The target is a ubiquitin-like domain-containing protein from Percomorphaceae.

Target sequence, possibly a single domain: MGKIYQVVVHGLRGEKMMIDLCNTDEQFKSMTVLQLKEKIAERLPETAGEEALRLIFTDKMLDGNSELLTGFGIQHLSVIQMVMKVPGGLTA

Starting nanobody binder, numbered sequentially along the chain: QWQLVESGGGLVQAGGSLRLSCTASGFSSSISGTGWYRQTAGNEREWVAFIRSSGKLRYADSVKGRFTISRDNAKNTVYLQMNSLKPEDTAVYYCAAIIILEDGFPFHWGQGTPVTVSS

Backbone model:
């Protein structure tokens, strides 16, 4: 115990957030998408407004809150993109 | 079906106080946080205060020291105590919550409760 697992979340306007996940390999191997979303939601600006936000890692949507992060190939310092969930395909 | 319902708005003299309530009903999803926002005519909605599921509290600079947000989980209610009210606090106040879904983090909004602070 002494290693910090982190990911970088890129926001809608290019802002970057370093998210601390956990302190051990064993904790990381058991971490779910829900736990990641909870940590990211704690950092969302209160001014985010009405945007419905989704998370993407590489070409994969992080849908399925019970799935493990490692199942998506997420590792220390992986980059996760936030995108708007828009029906018409326009982005801000 | 769930909704957020605000109450407690009204007319008050400058220097006075109001307490707004935001009650959640029909919940079927996790709420990450709940907050208060306000809007005057012709302007964008402005964030006021926010309480996260962790209990962390945040306030806009314009209301720090005057407004207090709190939560009663037994009643599914979030409160905004507004003290030392000023005419510039006049607005429609909205409650909103961040919902964690399988496919996103949408904000869900209440209908609003008007607050008028007279000089």
């Amino acid at each position: 115990m002494g290693k910090i697992y982190q990911v970088v979340v890129h926001g809608l306007r290019g802002e970057k957030m370093m998210i601390d996940l956990c302190n051990t390999d064993e904790q990381f191997k058991s971490m779910t998408v829900l736990q990641l979303k909870e940590k990211i939601a704690e950092r969302l600006p209160e001014t985010a407004g009405e945007e419905a936000l989704r998370l993407i890692f590489t070409d994969k949507m992080l849908d399925g809150n019970s799935e493990l992060l490692t199942g998506f190939g997420i590792q220390h310092l992986s980059v996760i993109q936030m995108v708007m969930k828009v029906p018409g395909g326009l982005t801000a | 079906q769930w909704q957020l319902v605000e109450s407690g708005g009204g007319l008050v003299q400058a220097g006075g106080s109001l307490r707004l309530s935001c009650t959640a009903s029909g919940f079927s999803s996790s709420i990450s946080g709940t907050g208060w926002y306000r809007q005057t005519a012709g302007n964008e909605r402005e964030w006021v205060a926010f309480i996260r599921s962790s209990g962390k509290l945040r306030y806009a600079d314009s209301v720090k020291g005057r407004f207090t947000i709190s939560r009663d989980n037994a009643k599914n209610t979030v409160y905004l105590q507004m003290n030392s009210l000023k005419p510039e606090d006049t607005a429609v106040y909205y409650c909103a919550a961040i919902i964690i879904l399988e496919d996103g983090f949408p904000f869900h909004w209440g209908q609003g409760t008007p607050v008028t602070v007279s000089s």

All structures and effects on binding here are a model's predictions, presumably reasonable but never measured.

## Step 1: R52->F

R52->F, in the binder's CDR2, was predicted to be a large improvement on the starting design. The original could not be placed reliably on the target, whereas the mutant settled with F52 against target helix residues A41, E42 and P45. A flat, nonpolar ring probably suited the alanine and proline better than a flexible, charged arginine. This variant became the running best.

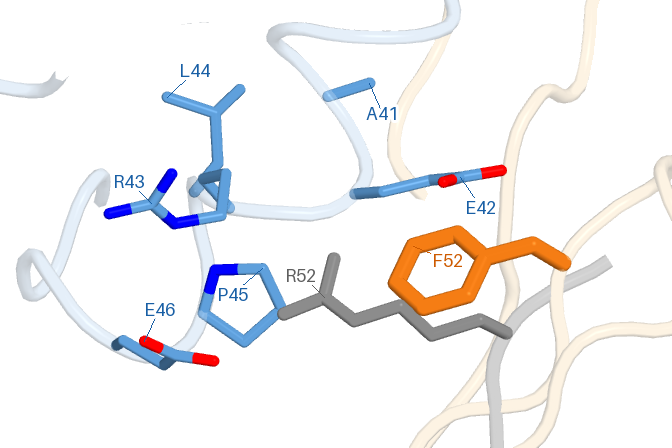
R52->F, with the old side chain in gray, the new one in orange and target residues, including A41, E42 and P45, in blue. The close-ups each come from a single predicted structure, whose polar contacts are dashed; only those that persist from model to model count as bonds in the text.

## Step 2: F105->Y

With F105->Y in CDR3, predicted binding deteriorated versus the running best. F105 had nestled among target K37, I40, L44 and L55. Tyrosine kept these contacts, reached A41 and hydrogen-bonded to the K37 backbone, but binder E44 lost its salt bridge to target R13, and binder F107 left target G49. Burying a hydroxyl in such greasy surroundings may have cost more than the new bond repaid, and F105 stayed.

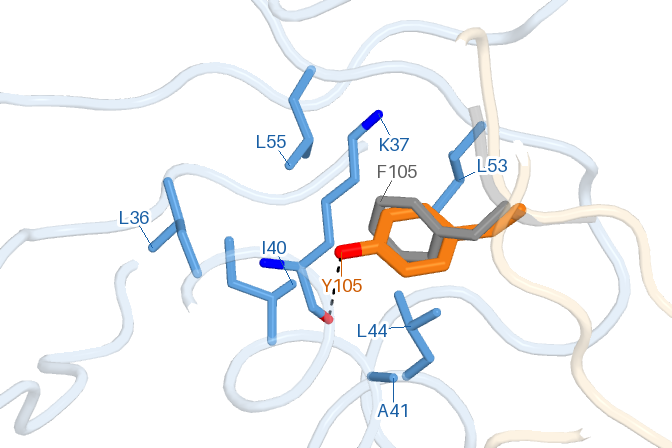
F105->Y among target K37, I40, A41, L44 and L55.

## Step 3: F107->I

Computed affinity after F107->I in CDR3 stayed near that of the running best. Isoleucine still touched target G49 but no longer reached L44, and a backbone hydrogen bond between binder E102 and target G64 disappeared. The position seemed to tolerate a smaller hydrophobic residue, though F107 was retained.

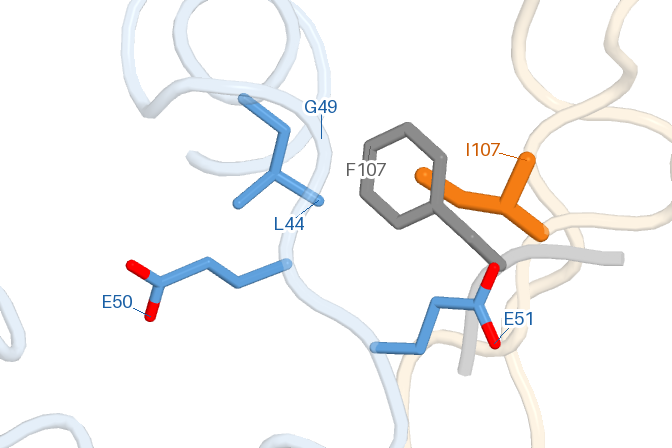
F107->I beside target L44, G49, E50 and E51.

## Step 4: I100->L/P106->R

The CDR3 pair I100->L/P106->R was a predicted improvement on the running best. L100 kept isoleucine's contacts with target K37 and E38 but lost L34, and the backbone of binder L101 lost its hydrogen bond to target N65. R106, like the proline before it, only grazed target E51 and A52. These contacts did not explain the gain. Both mutations were carried forward.

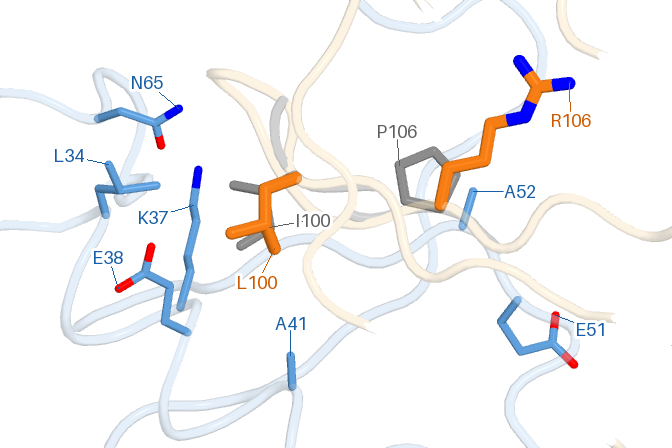
I100->L/P106->R with target L34, K37, E38, E51 and A52.

## Step 5: L100->I

With the reversion L100->I, modelled binding improved over the running best. Isoleucine regained target L34 alongside K37 and E38, and the bond from binder L101 to target N65 returned. Its branch close to the backbone may have helped shape the loop against the helix.

This became the running best. It differed from the step 1 design only by P106->R, which isolated the arginine as helpful despite its scant contact with the target.

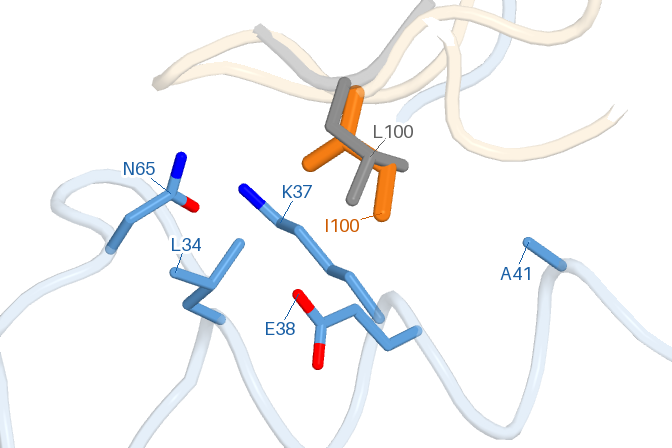
L100->I near target L34, K37, E38 and N65.

## Step 6: S54->G

Predicted affinity following S54->G in CDR2 was maintained at about the level of the running best. Serine had hydrogen-bonded to target E42, while glycine made no lasting contact. That bond was apparently worth little, as is common where water can take over. The running best kept S54.

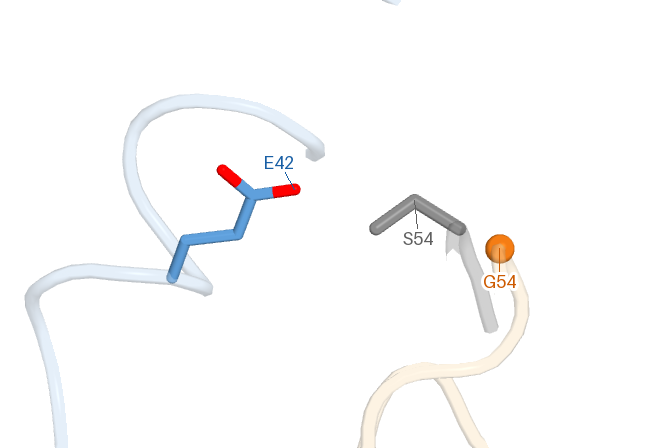
S54->G next to target E42.

## Step 7: I98->F

I98->F in CDR3 came out as a computed regression from the running best. Both side chains lay against target L44 and P45, so the contacts offered no clear cause. The rigid ring may have fitted poorly in a space that accommodated isoleucine, and the mutation was dropped.

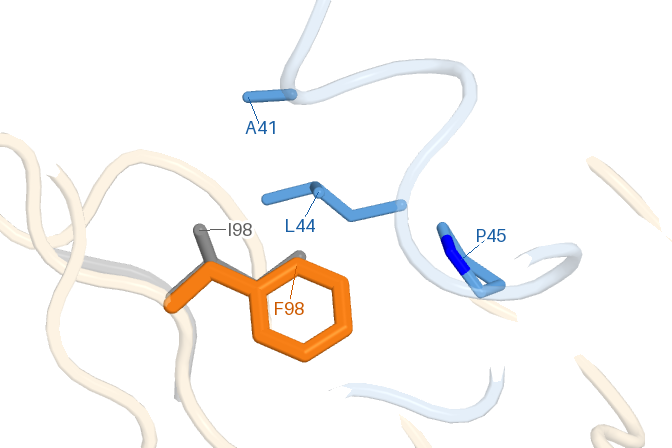
I98->F beside target A41, L44 and P45.

## Step 8: F52->L/R106->K

With F52->L/R106->K, predicted binding fell below the running best. Leucine touched only target E42, giving up A41 and P45, while lysine brushed E51 and A52 much as arginine had. Binder S54 lost its bond to target E42, and binder R58 no longer sat near the like-charged target R43. Reduced coverage of the helix was a plausible cause, but neither mutation was tested alone, and neither was kept.

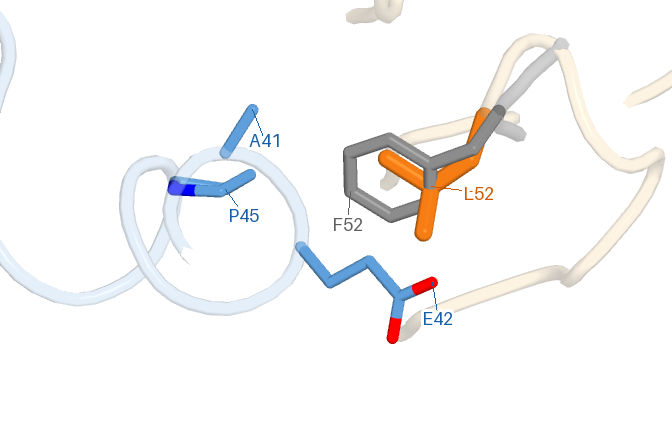
F52->L against target A41, E42 and P45.

## Step 9: F50->V/F52->I

Modelled affinity after the CDR2 pair F50->V/F52->I decreased sharply relative to the running best. V50 still touched target P45, but I52 held only E42. The S54 hydrogen bond went too, as did the contacts of binder I98 with target L44 and binder F107 with target G49. Shrinking both rings together may have loosened the fit as far away as CDR3. Both phenylalanines stayed.

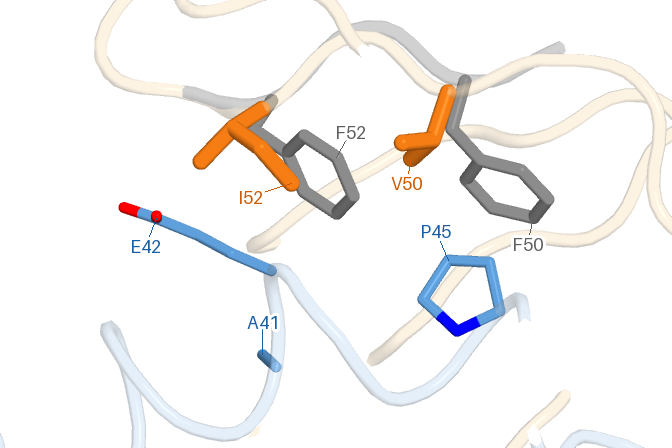
F50->V/F52->I with target A41, E42 and P45.

## Step 10: I100->L/L101->T

I100->L/L101->T in CDR3 was a predicted setback from the running best. This time L100 retained target L34, K37 and E38, while the backbone at binder position 101 kept its bond to K37 but lost N65. Binder E102 lost its backbone bond to target K37, and the salt bridges from binder E44 and D103 to target R13 and R54, respectively, disappeared.

Step 5 had already favored isoleucine at 100, so threonine's share of the loss was unclear. The pair was set aside.

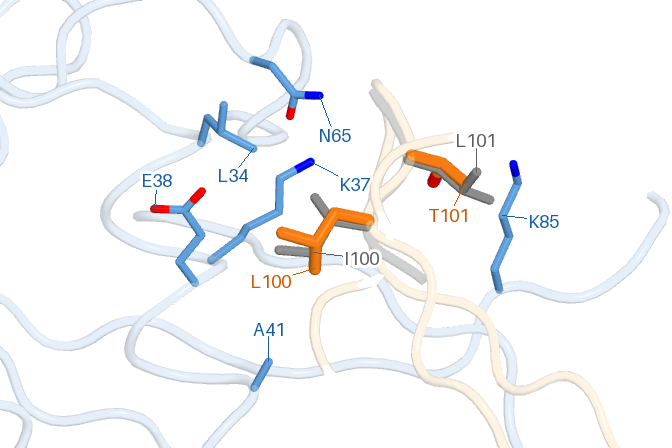
I100->L/L101->T near target L34, K37, E38 and N65.

## Step 11: I98->Y

With I98->Y, computed binding deteriorated greatly versus the running best. Tyrosine stayed on target L44 and P45 and added a hydrogen bond to the L44 backbone. Elsewhere, binder W109 gained target E50, but binder F107 lost its backbone bond with target E51, and the salt bridge to target R13 broke. Together with step 7, this suggested that an aromatic ring was too bulky here, even one offering a new bond. I98 remained.

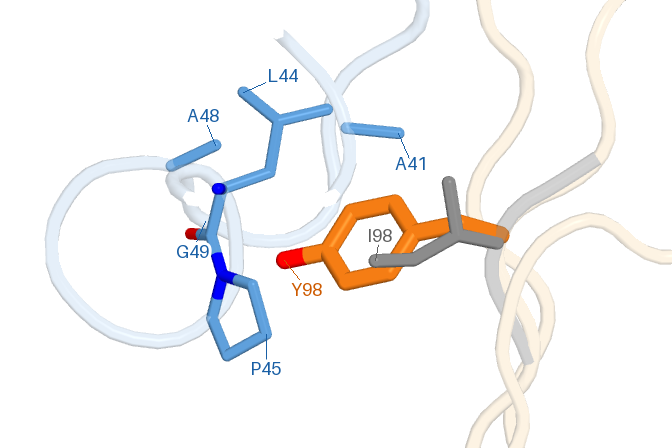
I98->Y among target A41, L44, P45, A48 and G49.

## Step 12: F52->L/I100->V

Expected affinity following F52->L/I100->V dropped far below that of the running best. L52 again lost target A41 and P45, and the S54 hydrogen bond vanished. Valine, one carbon short of isoleucine, kept target K37 but reached neither L34 nor E38. Thinner packing at both ends of the same helix probably added up, and the pair was discarded.

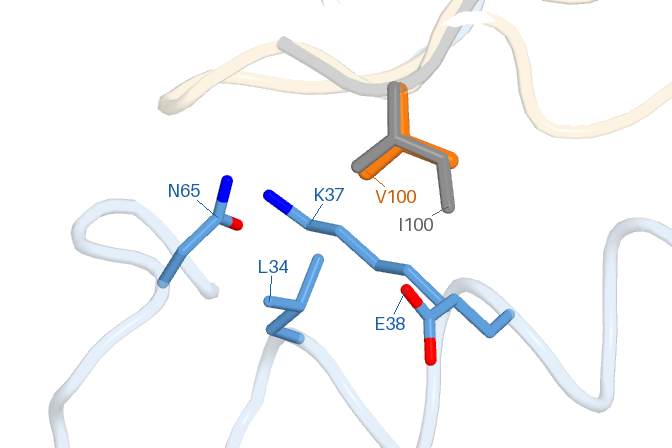
I100->V with target L34, K37, E38 and N65.

## Step 13: R58->S/F105->D

R58->S/F105->D was a large predicted regression from the running best, leaving no dependable binding arrangement. In CDR2, R58 had formed a salt bridge with target E46 and a hydrogen bond to the E42 backbone. F105 had filled the space among target K37, I40, A41, L44, L53 and L55. A short, charged aspartate likely suited that pocket badly, although removing R58 could also have contributed. Neither mutation was kept.

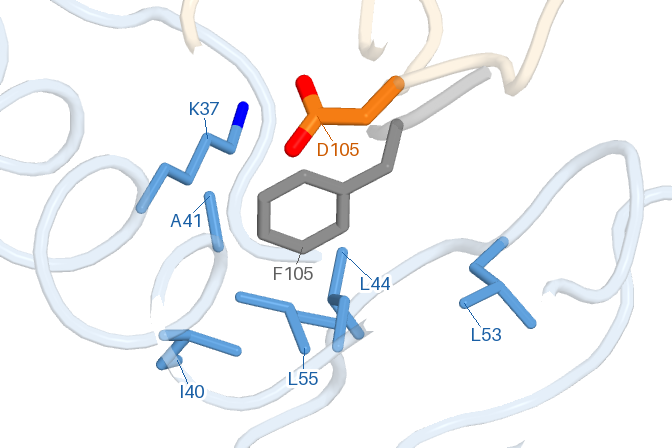
F105->D laid onto the earlier design's pose, among target K37, I40, A41, L44, L53 and L55.

## Step 14: F52->A

With F52->A, modelled binding weakened greatly against the running best. Alanine lost target A41 and P45 and only skimmed E42. Binder S54 also let go of target E42, and binder W109 of target G49. This single mutation isolated the importance of F52, which stayed. Since the S54 bond had been dispensable in step 6, the missing ring packing was the likelier cause.

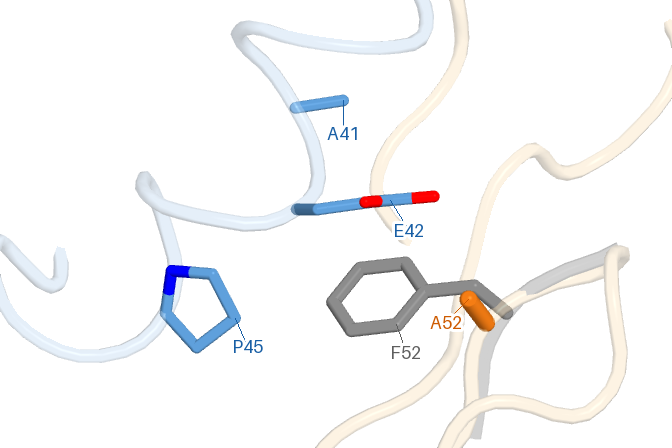
F52->A opposite target A41, E42 and P45.

## Step 15: F52->Y/S54->L

Predicted affinity after F52->Y/S54->L decreased relative to the running best. Tyrosine preserved the ring's contacts and added hydrogen bonds to the backbone of target A41 and E42, while L54 lost serine's bond and found no stable partner. Binder D103 gained packing against target K85. The contacts did not readily explain the decline, which might have reflected a buried hydroxyl or an exposed leucine. The pair was dropped.

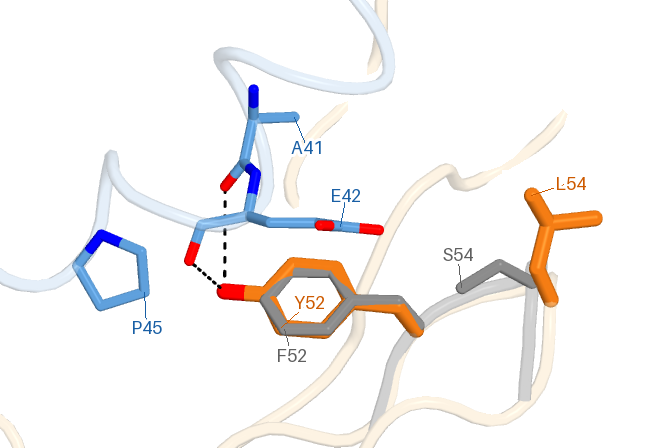
F52->Y/S54->L beside target A41, E42 and P45.

## Step 16: F105->E

F105->E was computed to be a severe regression from the running best. With glutamate replacing the ring that had sat among target I40, L44, L53 and L55, the binder could no longer be placed with confidence. Charged groups give up their water reluctantly, which probably made this hydrophobic pocket a poor home. F105 was retained.

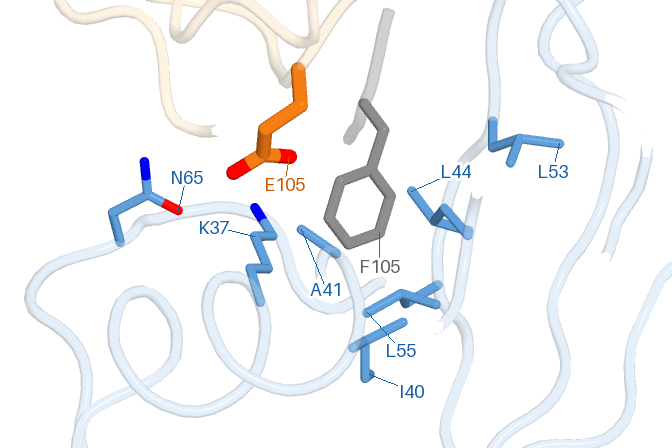
F105->E overlaid on the earlier design's pose, with target K37, I40, L44, L53 and L55.

## Step 17: E102->Q

With E102->Q in CDR3, predicted binding held roughly steady versus the running best. Glutamine kept the backbone hydrogen bonds to target K37 and G64, along with the bond and packing at N65. The negative charge therefore appeared unnecessary, but removing it brought no clear gain, and E102 stayed.

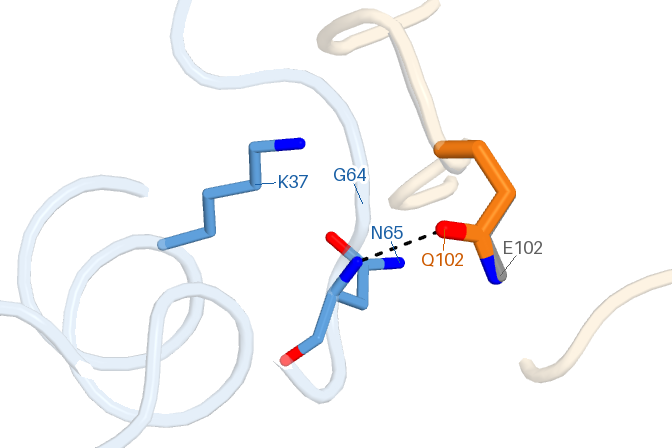
E102->Q near target K37, G64 and N65.

## What this target wants from a binder

The best design overall came from step 5. It carried R52->F/P106->R and was predicted to bind far better than the start.

Final sequence: QWQLVESGGGLVQAGGSLRLSCTASGFSSSISGTGWYRQTAGNEREWVAFIFSSGKLRYADSVKGRFTISRDNAKNTVYLQMNSLKPEDTAVYYCAAIIILEDGFRFHWGQGTPVTVSS

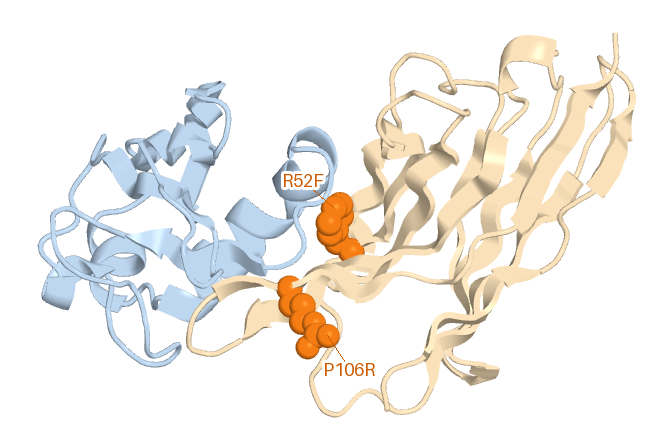
The final complex, with the target in pale blue, the binder in pale orange and the side chains from R52->F/P106->R as orange spheres.

The predictions favor well-fitted hydrophobic side chains along the target helix. Binder position 52 works best as phenylalanine, covering target A41, E42 and P45. Position 105 also prefers phenylalanine, tucked between that helix and the strand bearing target L53 and L55. Isoleucine is favored at 98, against target L44 and P45, and at 100, against L34, K37 and E38. Arginine is preferred to proline at 106, for reasons the contacts leave open.

Around this core, the modelled binder makes hydrogen bonds through its CDR3 backbone and salt bridges through E44, K56, R58 and D103, though those charges were never tested singly. Other positions are forgiving, with glycine tolerated at 54, glutamine at 102 and isoleucine at 107.

The predictions argue against an acidic residue at 105, a smaller side chain at 52 and an aromatic ring at 98. They also discourage trading a good nonpolar fit for an extra hydrogen bond: every variant that introduced a tyrosine gained such bonding, yet each was expected to bind more weakly.